The target is a molybdenum cofactor guanylyltransferase from an unclassified Virgibacillus, possibly just one domain of it. The site on it spans helical surfaces, neighbouring strands and loops, and the binder is a 63-residue minibinder.

Target sequence: MKTCGVILAGGQSSRMGTNKALLNIGGKSAIEHVADKLHACCDDVIIISNDREPYIFLNLSIFPDNFPHKGPLAGMETALQNVQADAYLFAACDMPLIEPRLYMYLLTQLGNYDAVVPSYNGQLHPLAGIYRRTILPKLQNQLTTNNLRVRTLLDQVNVLYMKEFPGFESDILENHFFNMNYPVDYEVIKTRQ

Starting binder: MKATAEQFIRRARVILGIPEGQAELLRNLLERQKEQGLDTEELREAYRAVKRMLEEYKARAAQ

One part of the site includes the target's Met1, Lys2 and the stretch from Asp36 to Asp43. Another runs from Pro100 to Gln109, with Pro166 to Phe168 alongside. Structures and outcomes here are all computed, so each effect on binding is a plausible estimate, not a measurement. Each round tests a mutation on the template, the best design so far.

## Round 1: Pro19Asp

Problem: Would Pro19Asp, in the loop after helix 1, be a predicted step backward for this binder?

Solution: Yes, predicted binding worsens sharply. Pro19 rests against the target's Tyr105, Pro166 and Phe168, whereas the mutant cannot be placed reliably. Aspartate probably suits these rings poorly, and it gives up proline's restraint on the loop. The template stays.

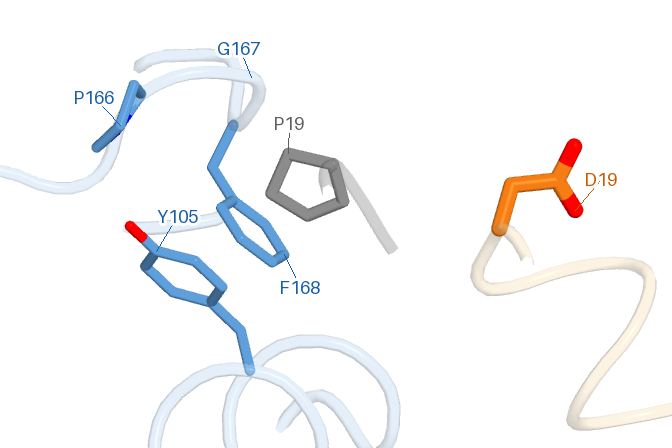
Pro19Asp laid onto the template's pose near the target's Tyr105, Pro166, Gly167 and Phe168, with the old side chain gray, the new one orange and target residues blue. Dashes in these pictures mark polar contacts in a single prediction; the text follows the consensus of the predictions, so the two can differ.

## Round 2: Asn28Ser

Problem: Will Asn28Ser, in helix 2, let the modelled binder engage the target more strongly?

Solution: No, less strongly, by prediction. Asn28 has no consistent contact with the target, while serine hydrogen-bonds to the backbone of the target's Met1. The contacts do not explain the decline, and asparagine remains.

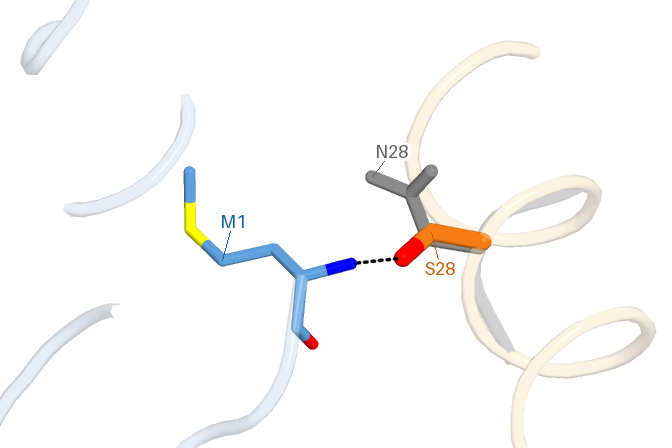
Asn28Ser beside the target's Met1.

## Round 3: Pro19Ile

Problem: True or false: Pro19Ile, in the binder's loop, strengthens predicted binding.

Solution: False; predicted binding gets much weaker. Proline's fit against the target's Tyr105, Pro166 and Phe168 gives way to an uncertain pose. Since nonpolar isoleucine fares as badly as aspartate, proline's ring shape or backbone rigidity probably matters more than greasiness alone. Proline stays.

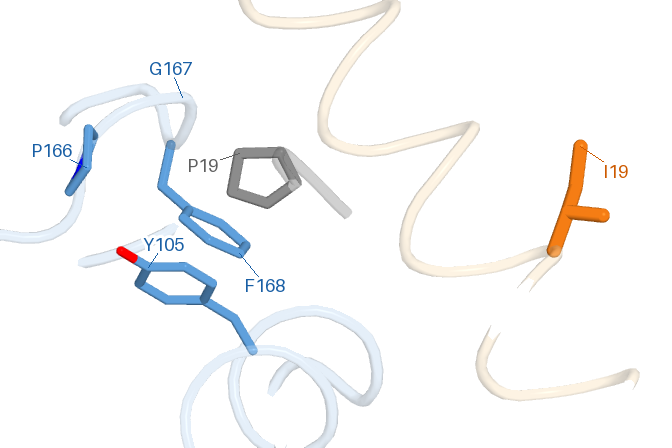
Pro19Ile laid onto the template's pose near the target's Tyr105, Pro166, Gly167 and Phe168.

## Round 4: Leu25His

Problem: What's Leu25His, in helix 2, likely to do to binding?

Solution: Likely diminish it greatly. Leu25 lies against the target's Met104 and Thr108, but with histidine no dependable complex emerges. A polar imidazole may be a poor substitute for hydrocarbon on this surface. The mutation is dropped.

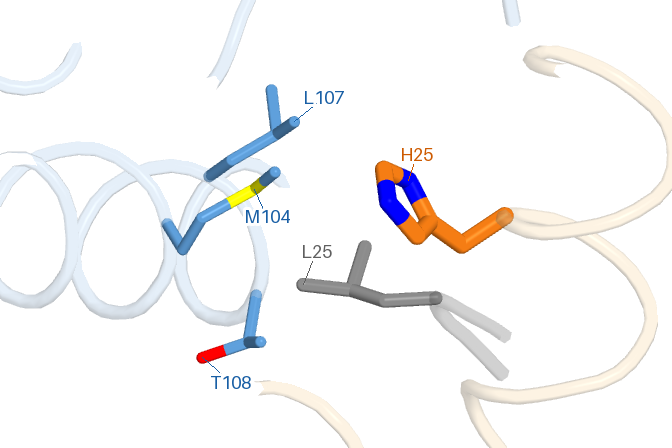
Leu25His laid onto the template's pose near the target's Met104, Leu107 and Thr108.

## Round 5: Arg32Gly

Problem: Would Arg32Gly, in helix 2, be a predicted step backward?

Solution: Yes, predicted binding worsens drastically. Arg32 forms a salt bridge with the target's Asp43 and brushes its Lys2, despite their like charges. The glycine mutant has no trustworthy pose. Glycine offers Asp43 no side chain and may also loosen the helix, so the template is unchanged.

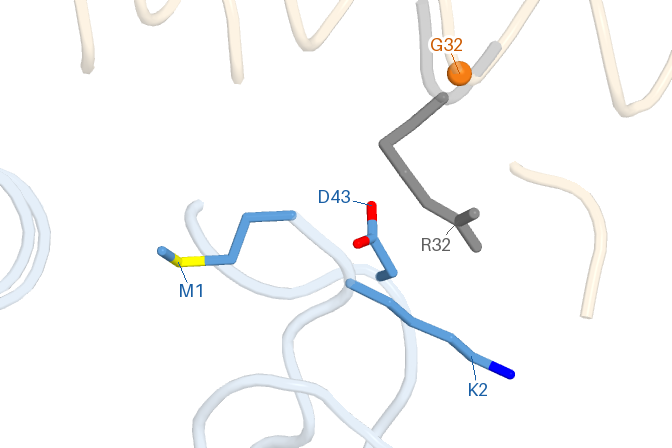
Arg32Gly near the target's Met1, Lys2 and Asp43.

## Round 6: Ile18Val

Problem: Will Ile18Val, in the loop, let the modelled binder engage the target more strongly?

Solution: Yes, more strongly, by prediction. Ile18 touches only the target's Arg101, while valine also meets Met104 and Tyr105. Elsewhere, the binder's Asn28 settles against the target's Met1 and hydrogen-bonds to its backbone, and the binder's Arg32 nestles against Asp43. Removing one carbon may let the binder seat more closely. This mutant becomes the template.

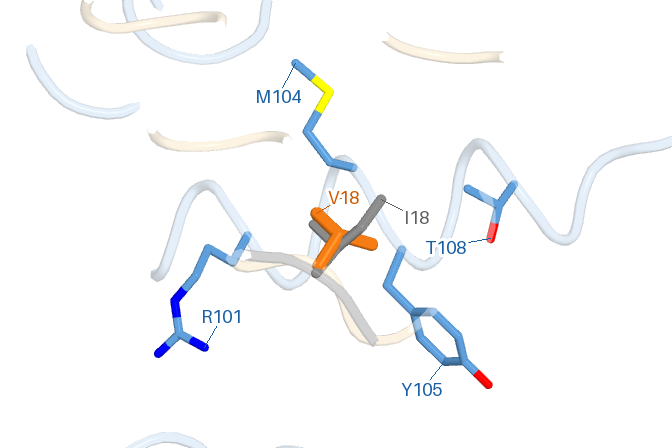
Ile18Val among the target's Arg101, Met104, Tyr105 and Thr108.

## Round 7: Gln7Asn

Problem: True or false: Gln7Asn, in helix 1, strengthens predicted binding.

Solution: True, predicted binding improves. Gln7 has no lasting contact, but the shorter amide hydrogen-bonds to the backbone of the target's His39. The binder's Arg11 gives up its own bond to that backbone, gaining contact with the target's Cys42 and a salt bridge with Asp43, while the binder's Ile15 leaves Met104. Asparagine seemingly takes over one job and frees arginine for another. Gln7Asn joins Ile18Val in the template.

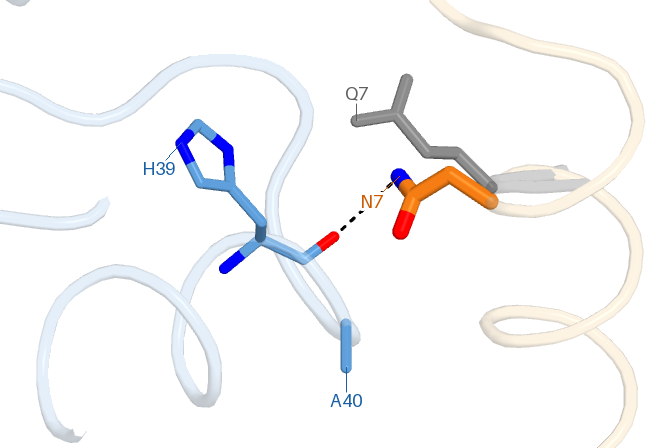
Gln7Asn beside the target's His39 and Ala40.

## Round 8: Glu20Leu

Problem: What's Glu20Leu, in the loop, likely to do to binding?

Solution: Likely diminish it severely. Both side chains lean on the target's Tyr105, but only glutamate can hydrogen-bond to its Gln109. The binder's Ile15 regains Met104, and its Arg32 loses its close fit with Asp43. The polar link to Gln109 appears to be important, and glutamate is kept.

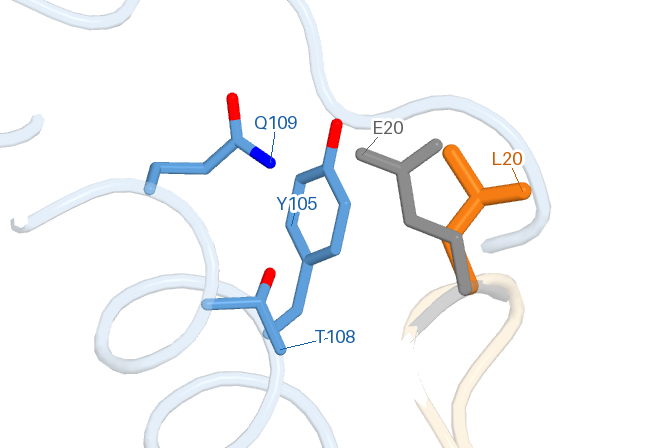
Glu20Leu near the target's Tyr105, Thr108 and Gln109.

## Round 9: Leu25Trp

Problem: Would Leu25Trp, in helix 2, be a predicted step backward?

Solution: No, the prediction is more like standing still. Leu25 now touches only the target's Thr108, whereas tryptophan reaches Met1, Thr3, Met104 and Leu107 instead. The binder's Val14 and Ile15 gain Met104, but its Val18 loses Tyr105. There seems to be room for a large ring, which suggests that histidine's trouble is polarity rather than bulk. With no net gain, leucine stays.

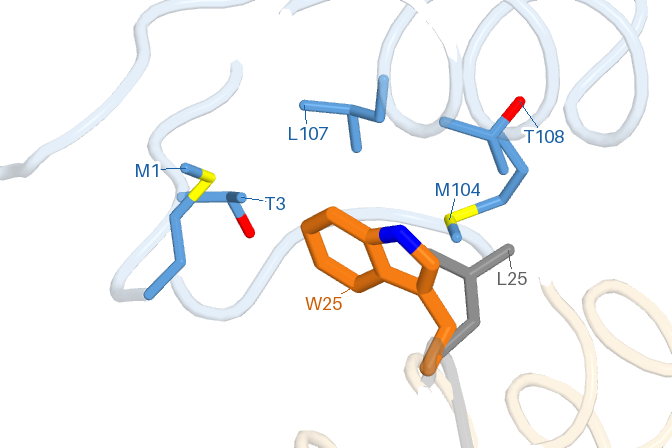
Leu25Trp among the target's Met1, Thr3, Met104, Leu107 and Thr108.

## Round 10: Gly17Tyr

Problem: Will Gly17Tyr, at the end of helix 1, let the modelled binder engage the target more strongly?

Solution: No, far less strongly, by prediction. Gly17 hydrogen-bonds through its backbone to the target's Arg101, while tyrosine merely lies against that residue. The binder's Val18 also loses Arg101, although Ile15 picks up the target's Met104 and Pro19 its Pro166 and Gly167. Glycine often permits a tight turn out of a helix, which a side chain may disturb. Glycine remains.

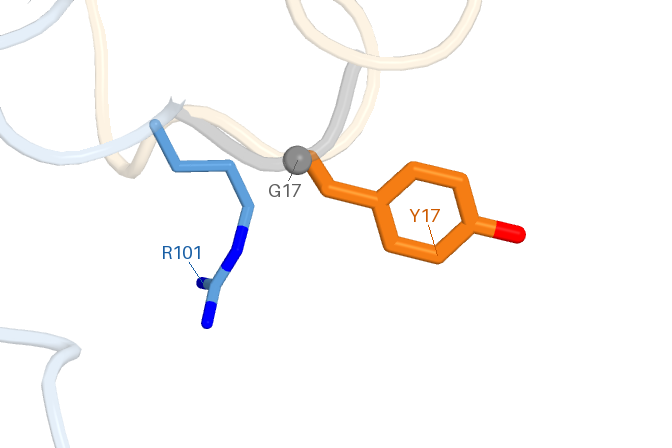
Gly17Tyr beside the target's Arg101.

## Round 11: Met1Trp

Problem: True or false: Met1Trp, at the binder's N-terminus, strengthens predicted binding.

Solution: False; predicted binding is essentially unchanged. Methionine and tryptophan both rest on the target's His39, and the larger ring finds no new partner. A chain end is probably loose enough to accept either. The template keeps methionine.

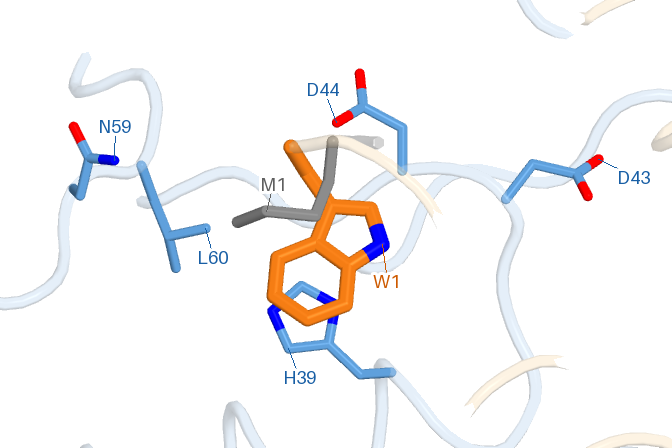
The binder's Met1Trp near the target's His39, Asp43, Asp44, Asn59 and Leu60.

## Round 12: Arg11Tyr

Problem: What's Arg11Tyr, in helix 1, likely to do to binding?

Solution: Likely diminish it greatly. Arg11 stretches over the target's Ala40 and Cys42 and pairs with Asp43, whereas the mutant's position on the target is unresolved. Tyrosine cannot form the salt bridge, and its rigid ring may not fit where a flexible chain does. Arginine is retained.

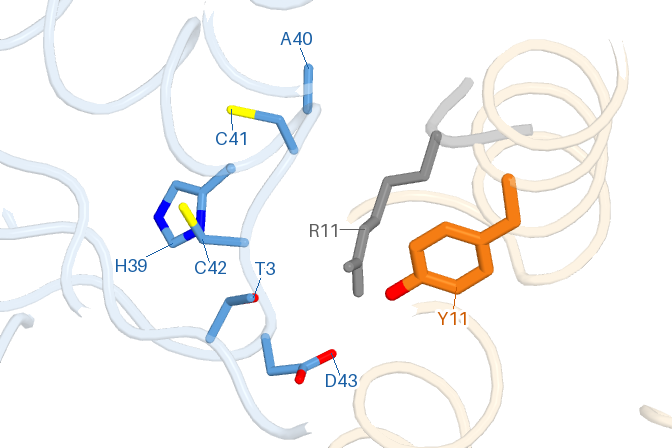
Arg11Tyr laid onto the template's pose near the target's Thr3, His39, Ala40, Cys41, Cys42 and Asp43.

## Round 13: Val18Trp

Problem: Would Val18Trp, in the loop, be a predicted step backward?

Solution: Yes, predicted binding worsens steeply. Valine tucks among the target's Arg101, Met104 and Tyr105, but tryptophan yields no convincing arrangement. Valine outperforms both isoleucine and tryptophan, which points to a cramped space. It stays in the template.

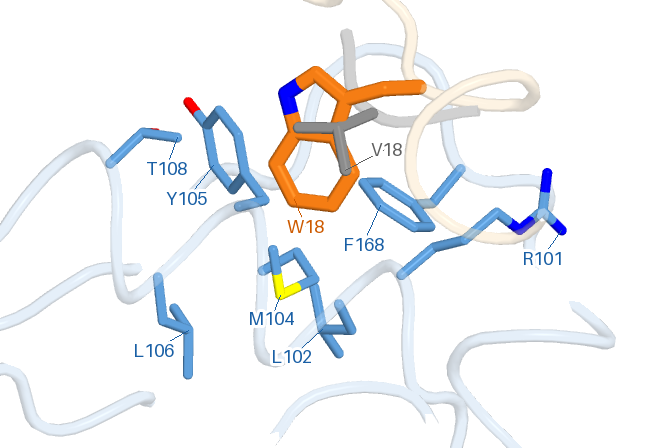
Val18Trp among the target's Arg101, Leu102, Met104, Tyr105, Leu106, Thr108 and Phe168.

## Round 14: Arg10Leu

Problem: Will Arg10Leu, in helix 1, let the modelled binder engage the target more strongly?

Solution: No, less strongly, by prediction. Arg10 holds the target's Asp36 by a salt bridge and a hydrogen bond to its backbone, and also touches Ala40. Leucine keeps only Ala40. The binder's Pro19 gains the target's Gly167, and Arg32 trades its snug fit against Asp43 for one against Met1. Losing the polar grip on Asp36 is the probable cost, and arginine remains.

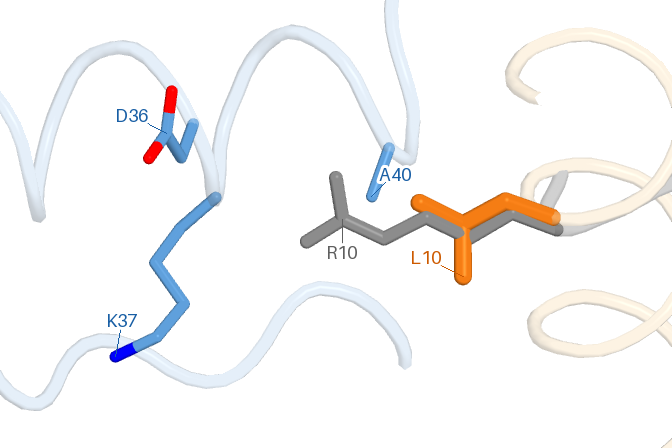
Arg10Leu near the target's Asp36, Lys37 and Ala40.

## Round 15: Gly17Lys

Problem: True or false: Gly17Lys, at the end of helix 1, strengthens predicted binding.

Solution: False; predicted binding gets much weaker. As with tyrosine, side-chain contact with the target's Arg101 replaces the backbone hydrogen bond. The binder's Pro19 shifts from the target's Tyr105 to Gly167, and Ile15 gains Met104. Repulsion from Arg101 may contribute, but neutral tyrosine suffers too, so disturbed backbone geometry is the likelier shared cause. Glycine is kept.

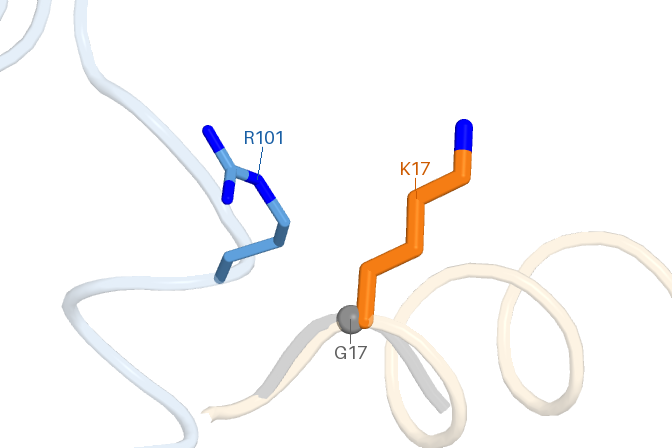
Gly17Lys beside the target's Arg101.

## Round 16: Arg32Asn

Problem: What's Arg32Asn, in helix 2, likely to do to binding?

Solution: Likely next to nothing. The salt bridge with the target's Asp43 disappears, but so does the close approach to its like-charged Lys2. Asparagine still touches Asp43 and hydrogen-bonds both to it and to the backbone of the target's Met1. Set beside the glycine result, this suggests that a polar side chain matters here but need not be charged. The template stands.

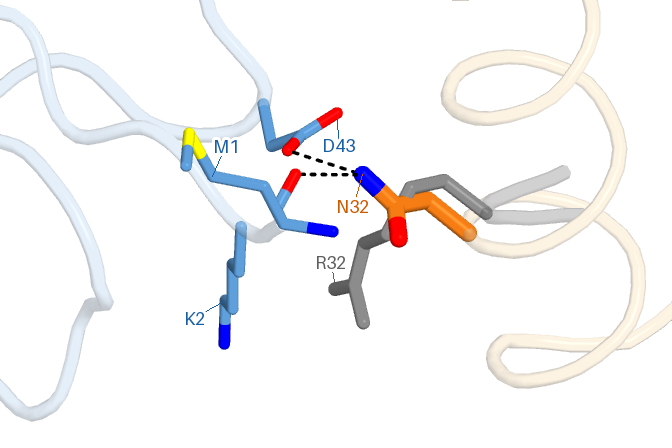
Arg32Asn near the target's Met1, Lys2 and Asp43.

## What the target wants

The best design overall is Gln7Asn/Ile18Val, with a confidently modelled interface and far better predicted binding than the start.

Final binder: MKATAENFIRRARVILGVPEGQAELLRNLLERQKEQGLDTEELREAYRAVKRMLEEYKARAAQ

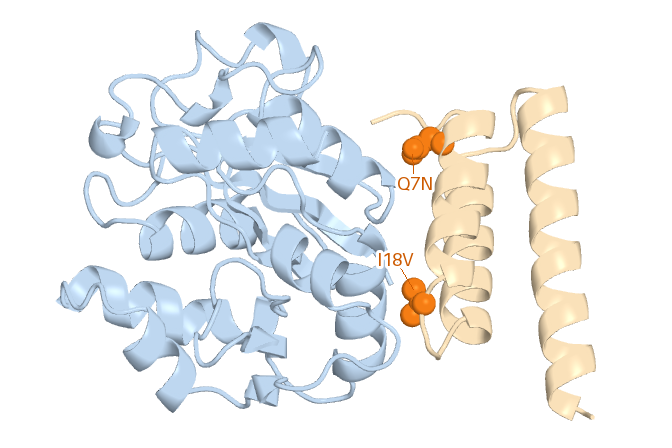
The whole final complex, with the target pale blue, the binder pale orange and the side chains changed from the start as orange spheres.

Along helix 1, the predictions favor polar side chains matched to their partners: Asn7 for the backbone of the target's His39, Arg10 for its Asp36 and Arg11 for its Asp43. Around the loop, they favor Gly17 for the backbone bond to the target's Arg101, compact Val18 among Arg101, Met104 and Tyr105, Pro19 against Tyr105 and Phe168, and Glu20 for the bond to Gln109.

In helix 2, the predictions favor a hydrophobic residue at 25, asparagine over serine at 28, and a hydrogen-bond donor at 32 facing the target's Asp43. They argue against side chains at 17, bulk at 18, replacing Pro19, histidine at 25, glycine at 32, and trading the charges at 10, 11 or 20 for hydrophobic groups. Tryptophan is tolerated at binder positions 1 and 25, but the extra surface brings no predicted gain.